The starting design was a 94-residue helical minibinder that lay with its first two helices against the target, a nucleoside 2-deoxyribosyltransferase from Lachnospiraceae. All the structures and binding effects described here were computed rather than measured.

Target sequence: MEKCFVIMPFEKNLDEVYHRLIKPTVEKKGYEVKRSDEIYGNQPIIEDITTEIRTANVLIADVTGKNPNVNYELGYAHALGKEVIIITQDINDIPFDYRHRRAIIYKTTDFDWKDKLEKALSRTLDVVMKK

Starting binder: SEEREEREPEVERIGRRFLAVLDRVGRLLERNPDQKALAEEARRIYREFREKMGRFDVDDEEDIRALRRLVRRLVRVQRRLVRADRRRRRRRRQ

Computed backbone of the complex, before any changes:
Amino acid sequence: MEKCFVIMPFEKNLDEVYHRLIKPTVEKKGYEVKRSDEIYGNQPIIEDITTEIRTANVLIADVTGKNPNVNYELGYAHALGKEVIIITQDINDIPFDYRHRRAIIYKTTDFDWKDKLEKALSRTLDVVMKK
Amino acid sequence: SEEREEREPEVERIGRRFLAVLDRVGRLLERNPDQKALAEEARRIYREFREKMGRFDVDDEEDIRALRRLVRRLVRVQRRLVRADRRRRRRRRQ
């Protein structure tokens, strides 16, 4: 089973985006998906963020708000050569080194934002899966 | 280089260094499951790092120094694990 790991801020409005849209969209494509708050359990440190990033087939990074935890986790994934889909609510939040990469921009103030994000993410995942 | 450091904020570089050390620690712990105290210490350091980073004030030099101290603490855990790993390997050859 292909694995998808999601790097994003743990904020209430983004929790809704993850649970109601990102997770269902990714699961519909056949991925096992986790967010970093879903890896804490009874396991030693080795089933932590570094293991999840290293073993993921694809990552989704939401860089909204320039959250430092998201940014350094993204940098670690990049150094490992991982396939990363960048999403954001604000194009200006994309780190400089990633501004020439394709990113999905979504604005929760648009009346059709859920449909737009779902479709963009689905199309991007289709491209990644054919690799 | 100074140009690369301007493009890659100091805090993000520290975080990447921390995760690289954490990855090495994790691999050593997989080979040395008897080192439960060091595993617990590494877990505590990681929680402290993530919490400090999440409340980080980019303009506060004390926050940067605190993050660097956490990296150094994790490097010390790594060094202790390297020594334990060497002792384990010697015992297996005997």

On binder helix 1, E12 hydrogen-bonded to target N71, R16 lay across target G75 and Y76, and L19 sat among target T50, Y72, E73 and Y76. Further along, L22 met target T50 and D23 formed a salt bridge with target R54, which also had the like-charged binder R27 nearby. From helix 2, R43 and Y46 leaned on the region around target I45, F49 and M53 shared target Y72, and R50 made polar contacts with target S36, N69 and E73.

## Step 1: E12I and R50Q

Together, E12I and R50Q were predicted to be deleterious, and the starting design remained the current lead. Isoleucine cannot replace the side-chain hydrogen bond from binder E12 to target N71, and glutamine lacks the charge that paired R50 with target E73. Either loss could have mattered, but the variant could not be placed reliably on the target.

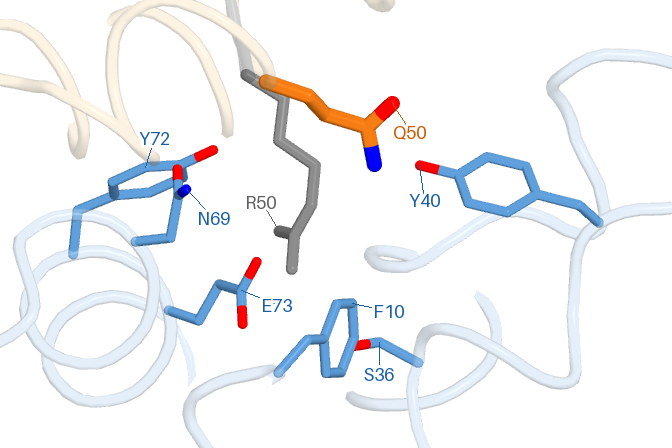
R50Q overlaid on the earlier pose near target S36, N69 and E73, with the old side chain gray, the new one orange and target residues blue. The close-ups each come from a single predicted structure, whose polar contacts are dashed; the text goes by what most predictions agree on, which may be fewer bonds.

## Step 2: R7Y and L19E

With R7Y and L19E, predicted affinity fell, and the pair was dropped. Binder R7 had no consistent partner, whereas L19 was nestled against target Y72 and Y76. No trustworthy pose emerged, but a likely cost was putting a carboxylate in that sheltered spot, beside the negative charge of target E73.

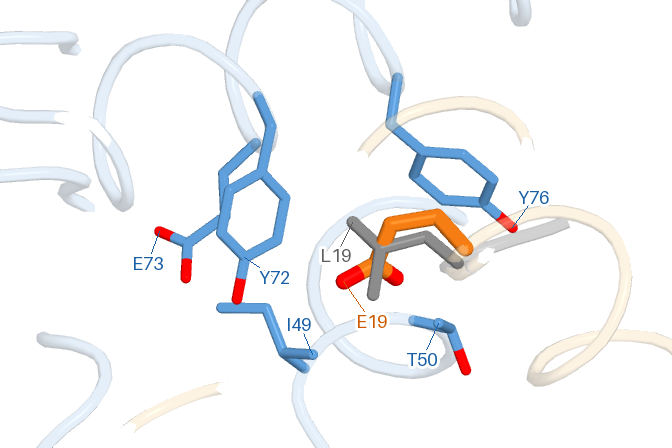
L19E superimposed on the earlier pose among target T50, Y72, E73 and Y76.

## Step 3: E6R and E61D

The substitutions E6R and E61D were predicted to be neutral and were not kept. Neither binder glutamate, on helix 1 or helix 3, had steadily engaged the target. That may be why even a charge reversal mattered little, although the variant's placement was uncertain.

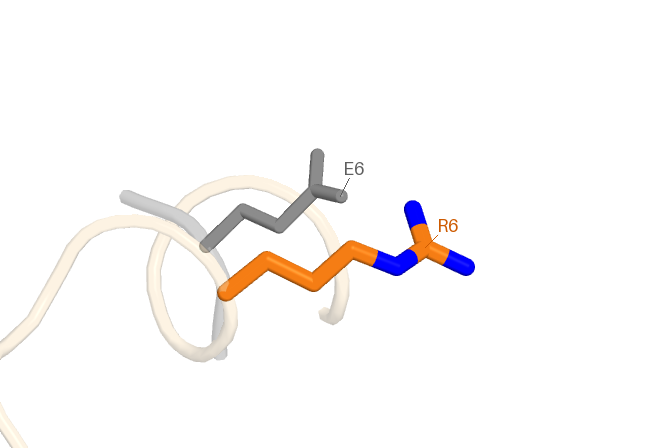
E6R on the binder, with no target residue near enough to draw.

## Step 4: L29M and M53F

Combining L29M with M53F was expected to hurt, so the current lead stood. Binder L29 had only grazed target I46, while M53 fitted against target P68, N69 and Y72. A rigid ring may follow that surface less well than flexible methionine, but there was no dependable pose to check, and L29M could have contributed.

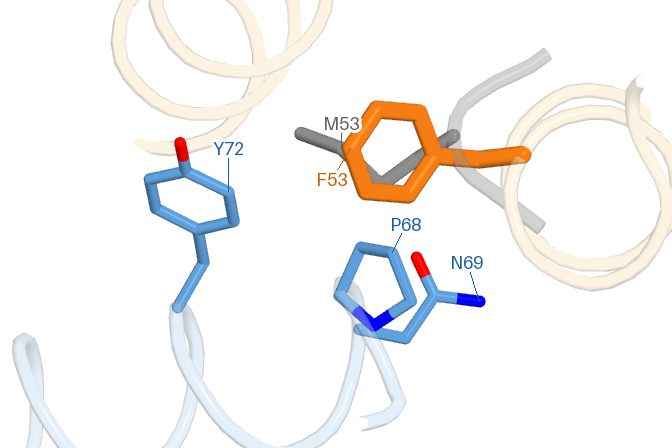
M53F beside target P68, N69 and Y72.

## Step 5: L19Q and L29M

L19Q, paired with L29M, lowered predicted affinity and was set aside along with it. The new contacts were unresolved. Glutamine is uncharged, so this result and step 2 together suggested that polarity itself was unwelcome where binder L19 met the target tyrosines, though neither step tested that position alone.

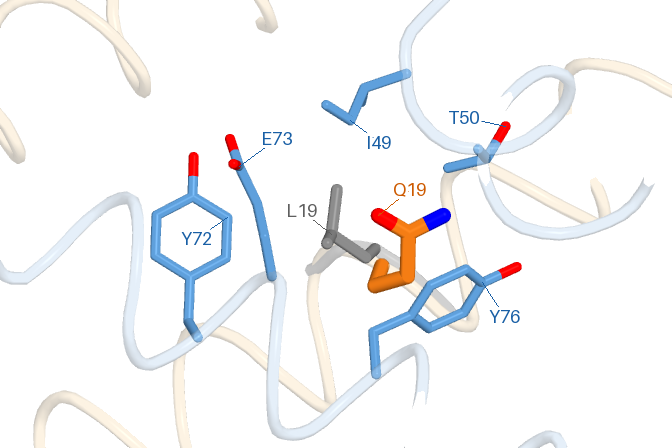
L19Q laid over the earlier pose, with target T50, Y72, E73 and Y76.

## Step 6: D23Q

On its own, D23Q was predicted to be deleterious and was not retained. Binder D23 had paired with target R54, and a neutral amide can hydrogen-bond but cannot form a salt bridge. Loss of that attraction was the simplest explanation, though the variant's binding geometry remained unclear.

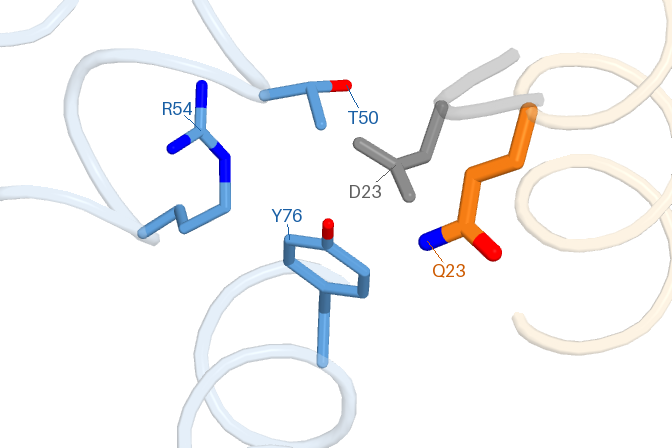
D23Q near target T50, R54 and Y76.

## Step 7: E30R and R50H

When E30R and R50H were introduced, predicted affinity fell, leaving the current lead unchanged. Binder E30 had no stable contact to lose. Histidine, shorter than arginine and mostly neutral, probably could not reproduce the links from R50 to target S36 and E73, but the modelled complex was too uncertain to show this.

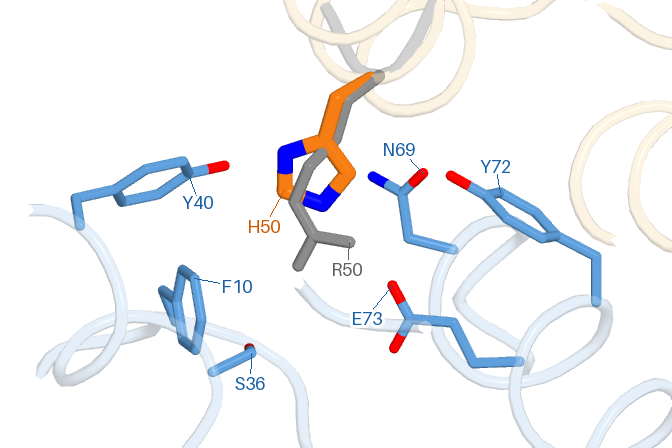
R50H overlaid on the earlier pose by target S36, N69 and E73.

## Step 8: G15W and R50L

G15W with R50L was expected to hurt, and neither was carried forward. Leucine removed the charge that binder R50 had offered target E73. Tryptophan added considerable bulk where G15 had just brushed target Y72, so crowding was also possible, and no reliable pose distinguished these explanations.

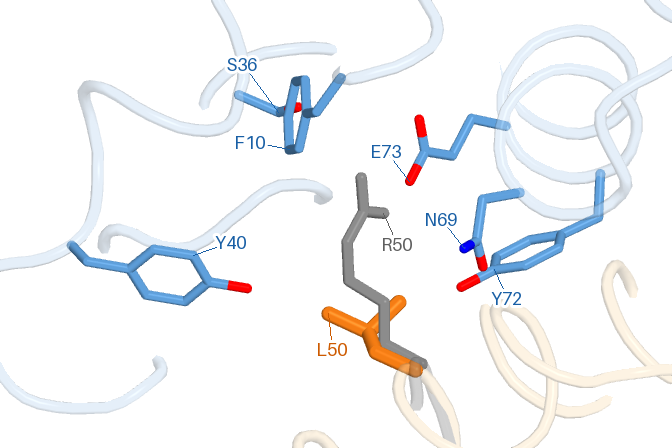
R50L placed on the earlier pose, with target S36, N69, Y72 and E73.

## Step 9: E12S and Y46R

The pair E12S and Y46R was predicted to be deleterious and was discarded. Binder Y46 had rested on target Y40, I45 and I49, a hydrophobic patch likely to suit a ring better than a charge. Serine might also have fallen short of target N71. Both inferences came from the old contacts, since the new arrangement was poorly defined.

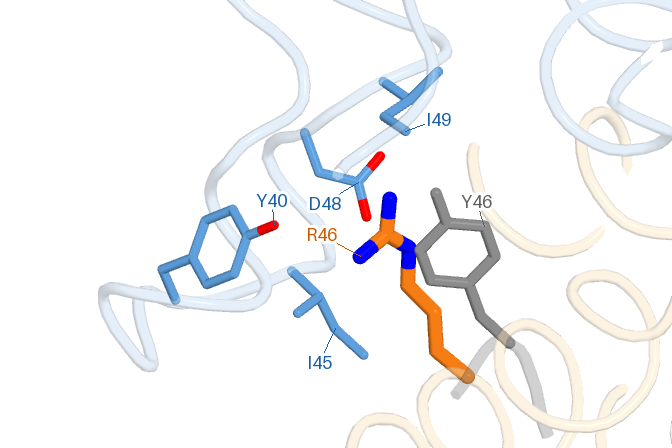
Y46R with target Y40, I45, D48 and I49.

## Step 10: R16V and E30R

With R16V and E30R, predicted affinity rose sharply, and this variant became the current lead. Binder V16 covered target G75 and Y76 as arginine had, but with a compact, uncharged side chain plausibly better suited to the shallow surface over a glycine. Binder R30 gained a salt bridge to target E47, despite approaching the positive R54 of the target.

Elsewhere, binder D23 gained a hydrogen bond to target T50, binder L22 left T50, and binder R43 shifted from target I45 to I46. Neither substitution could take sole credit. E30R had also been present in step 7, where any benefit may have been masked by R50H.

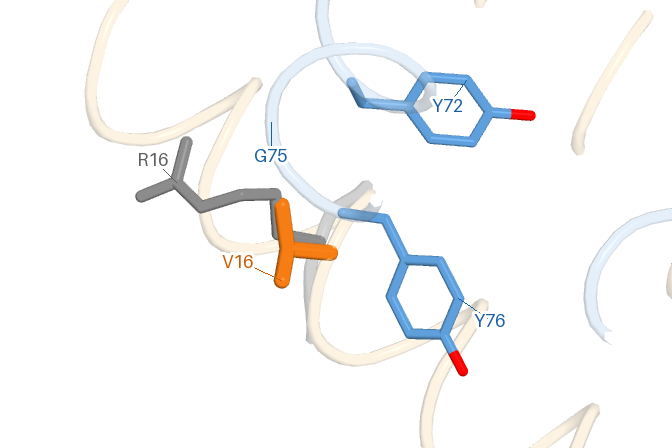
R16V against target Y72, G75 and Y76.

## Step 11: P9R

Adding P9R was predicted to be beneficial, and it joined the current lead. Binder P9 had made no lasting contact, and arginine only skimmed target F96 and D97, so direct contacts explained little. Removing a proline may have steadied helix 1, and a loose attraction to target D97 may have helped.

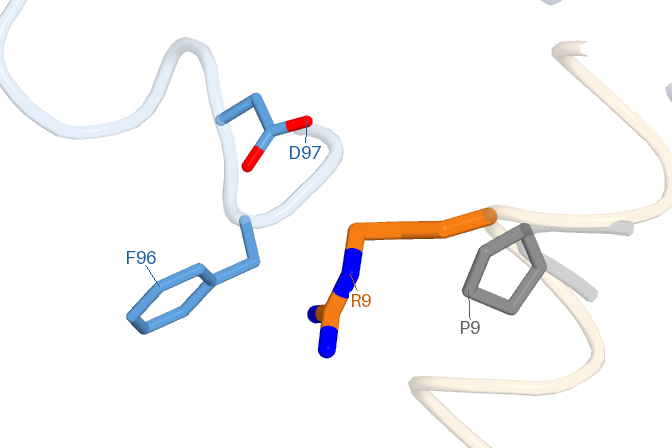
P9R near target F96 and D97.

## Step 12: R9N and L29R

R9N and L29R left predicted affinity about level and were not adopted. The binder gave up its light touch on target F96 and D97, along with the packing that L29 by then made on target I46. Meanwhile binder L22, V25 and R27 settled against target T50, I46 and R54, respectively, perhaps compensating. Arginine did not appear essential at position 9.

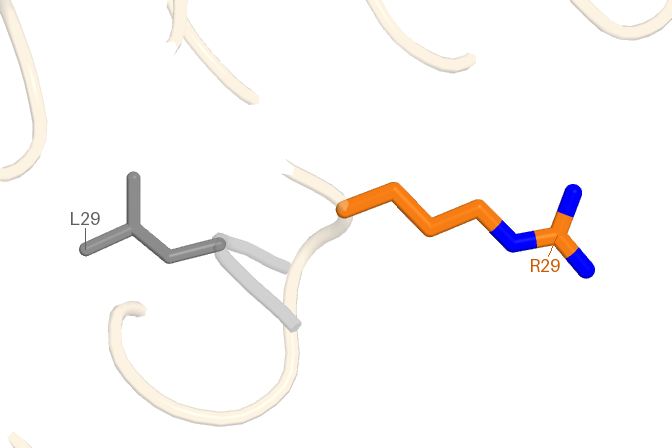
L29R with the old binder overlaid on the new pose and no target residue within drawing range.

## Step 13: E12N and A20F

E12N together with A20F was expected to help, and both entered the current lead. Binder E12, which at this stage hydrogen-bonded to target Y98, gave way to an asparagine that bonded to the backbone of target N71 and lay against Y72. Binder A20 had scarcely reached target Y76, whereas phenylalanine spread over Y76, A79 and L80. The backbone bond and the added hydrophobic burial were both plausible contributors.

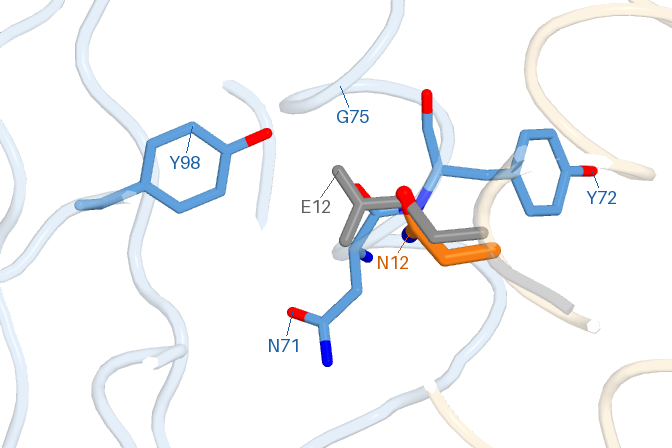
E12N among target N71, Y72, G75 and Y98.

## Step 14: V16S and R50A

After V16S and R50A, predicted affinity fell steeply, and both were rejected. Binder S16 hydrogen-bonded to the backbone of target Y76 but lost valine's packing on Y72, G75 and Y76. Alanine hardly reached target N69, where binder R50 had packed and made a backbone hydrogen bond. Binder N12 also lost its hold on target N71 and Y72, suggesting that the disturbance spread.

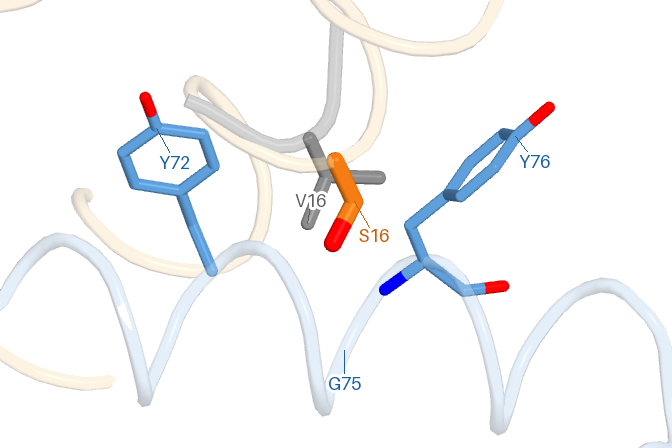
V16S beside target Y72, G75 and Y76.

## Step 15: L22F

The single substitution L22F was predicted to be neutral, so leucine stayed. Binder L22 now rested on target I46, and phenylalanine kept that contact while extending to target D48. A ring probably gained little from lying against a charged residue.

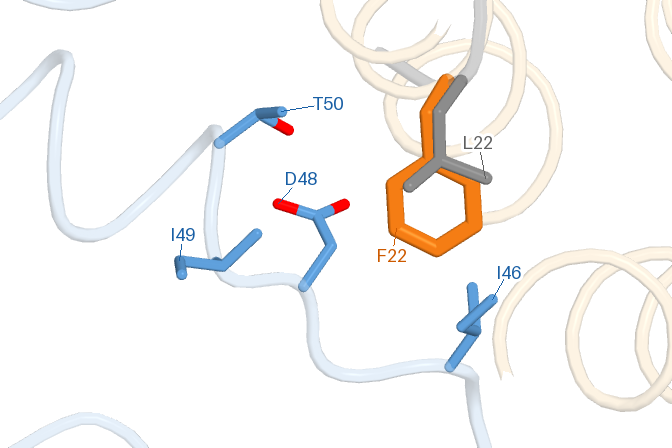
L22F with target I46, D48, I49 and T50.

## Step 16: V16L and R30M

V16L and R30M were predicted to be strongly deleterious, and the current lead was kept. Binder L16 still touched target G75 and Y76 but no longer Y72, while M30 lost both the packing and the salt bridge with target E47. Binder N12 moved its hydrogen bond from the backbone of target N71 to that of Y72, and binder F20 came off target L80. The longer leucine may have nudged the helix, though that could not be separated from the lost charge pair.

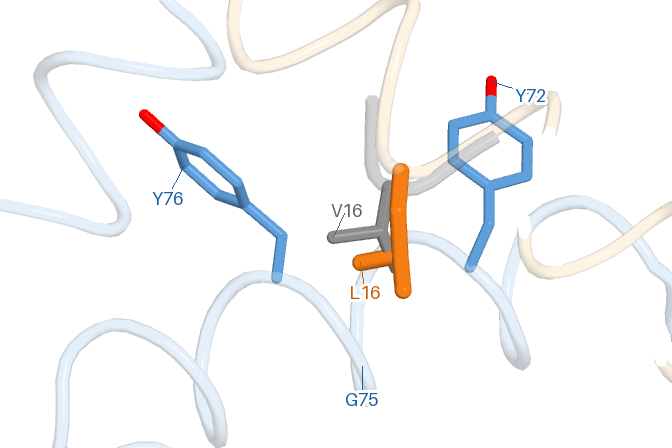
V16L next to target Y72, G75 and Y76.

## Step 17: R9G and D23E

R9G with D23E was expected to make little difference and was not taken forward. Binder E23 preserved the salt bridge to target R54 and the packing on T50, while exchanging a hydrogen bond to T50 for one to target Y76. Set beside D23Q, this suggested that charge mattered more than length. Glycine's loss of the glancing contacts with target F96 and D97 had no evident cost.

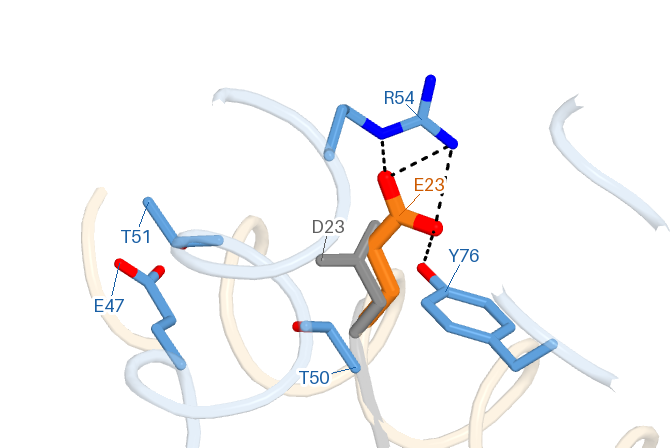
D23E near target T50, R54 and Y76.

## The resulting design

The best design overall came from step 13 and carried P9R, E12N, R16V, A20F and E30R. Its predicted binding was far better than the starting design's, and its interface was modelled with confidence.

Final binder: SEEREEREREVNRIGVRFLFVLDRVGRLLRRNPDQKALAEEARRIYREFREKMGRFDVDDEEDIRALRRLVRRLVRVQRRLVRADRRRRRRRRQ

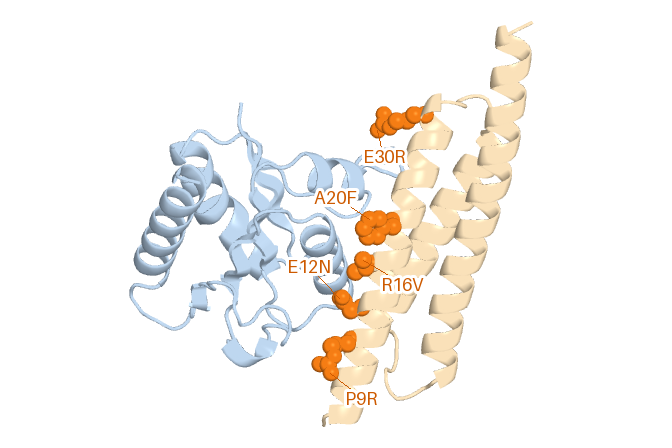
The whole final complex, with the target pale blue, the binder pale orange and side chains that differ from the start as orange spheres.

## What this target wants

The predictions favored a hydrophobic face on binder helix 1 against the target helix from Y72 to L80: compact valine at 16, leucine at 19 and phenylalanine at 20. Around it they favored asparagine at 12 for the backbone of target N71, an acid at 23 for target R54, and arginine at 30 for target E47. On binder helix 2, R43 and Y46 covered target I46 and I49, while aromatic F49, long R50 and flexible M53 lined the target's P68, N69 and Y72 patch. Binder position 22 accepted leucine or phenylalanine, and position 9 seemed tolerant once proline was gone.

The predictions argued against neutralizing binder position 23. Less certainly, because the substitutions came in pairs, they also disfavored polar residues at 19, serine or leucine at 16, losing the positive charge at 30, arginine at 46, shorter replacements for R50 and a rigid ring at 53.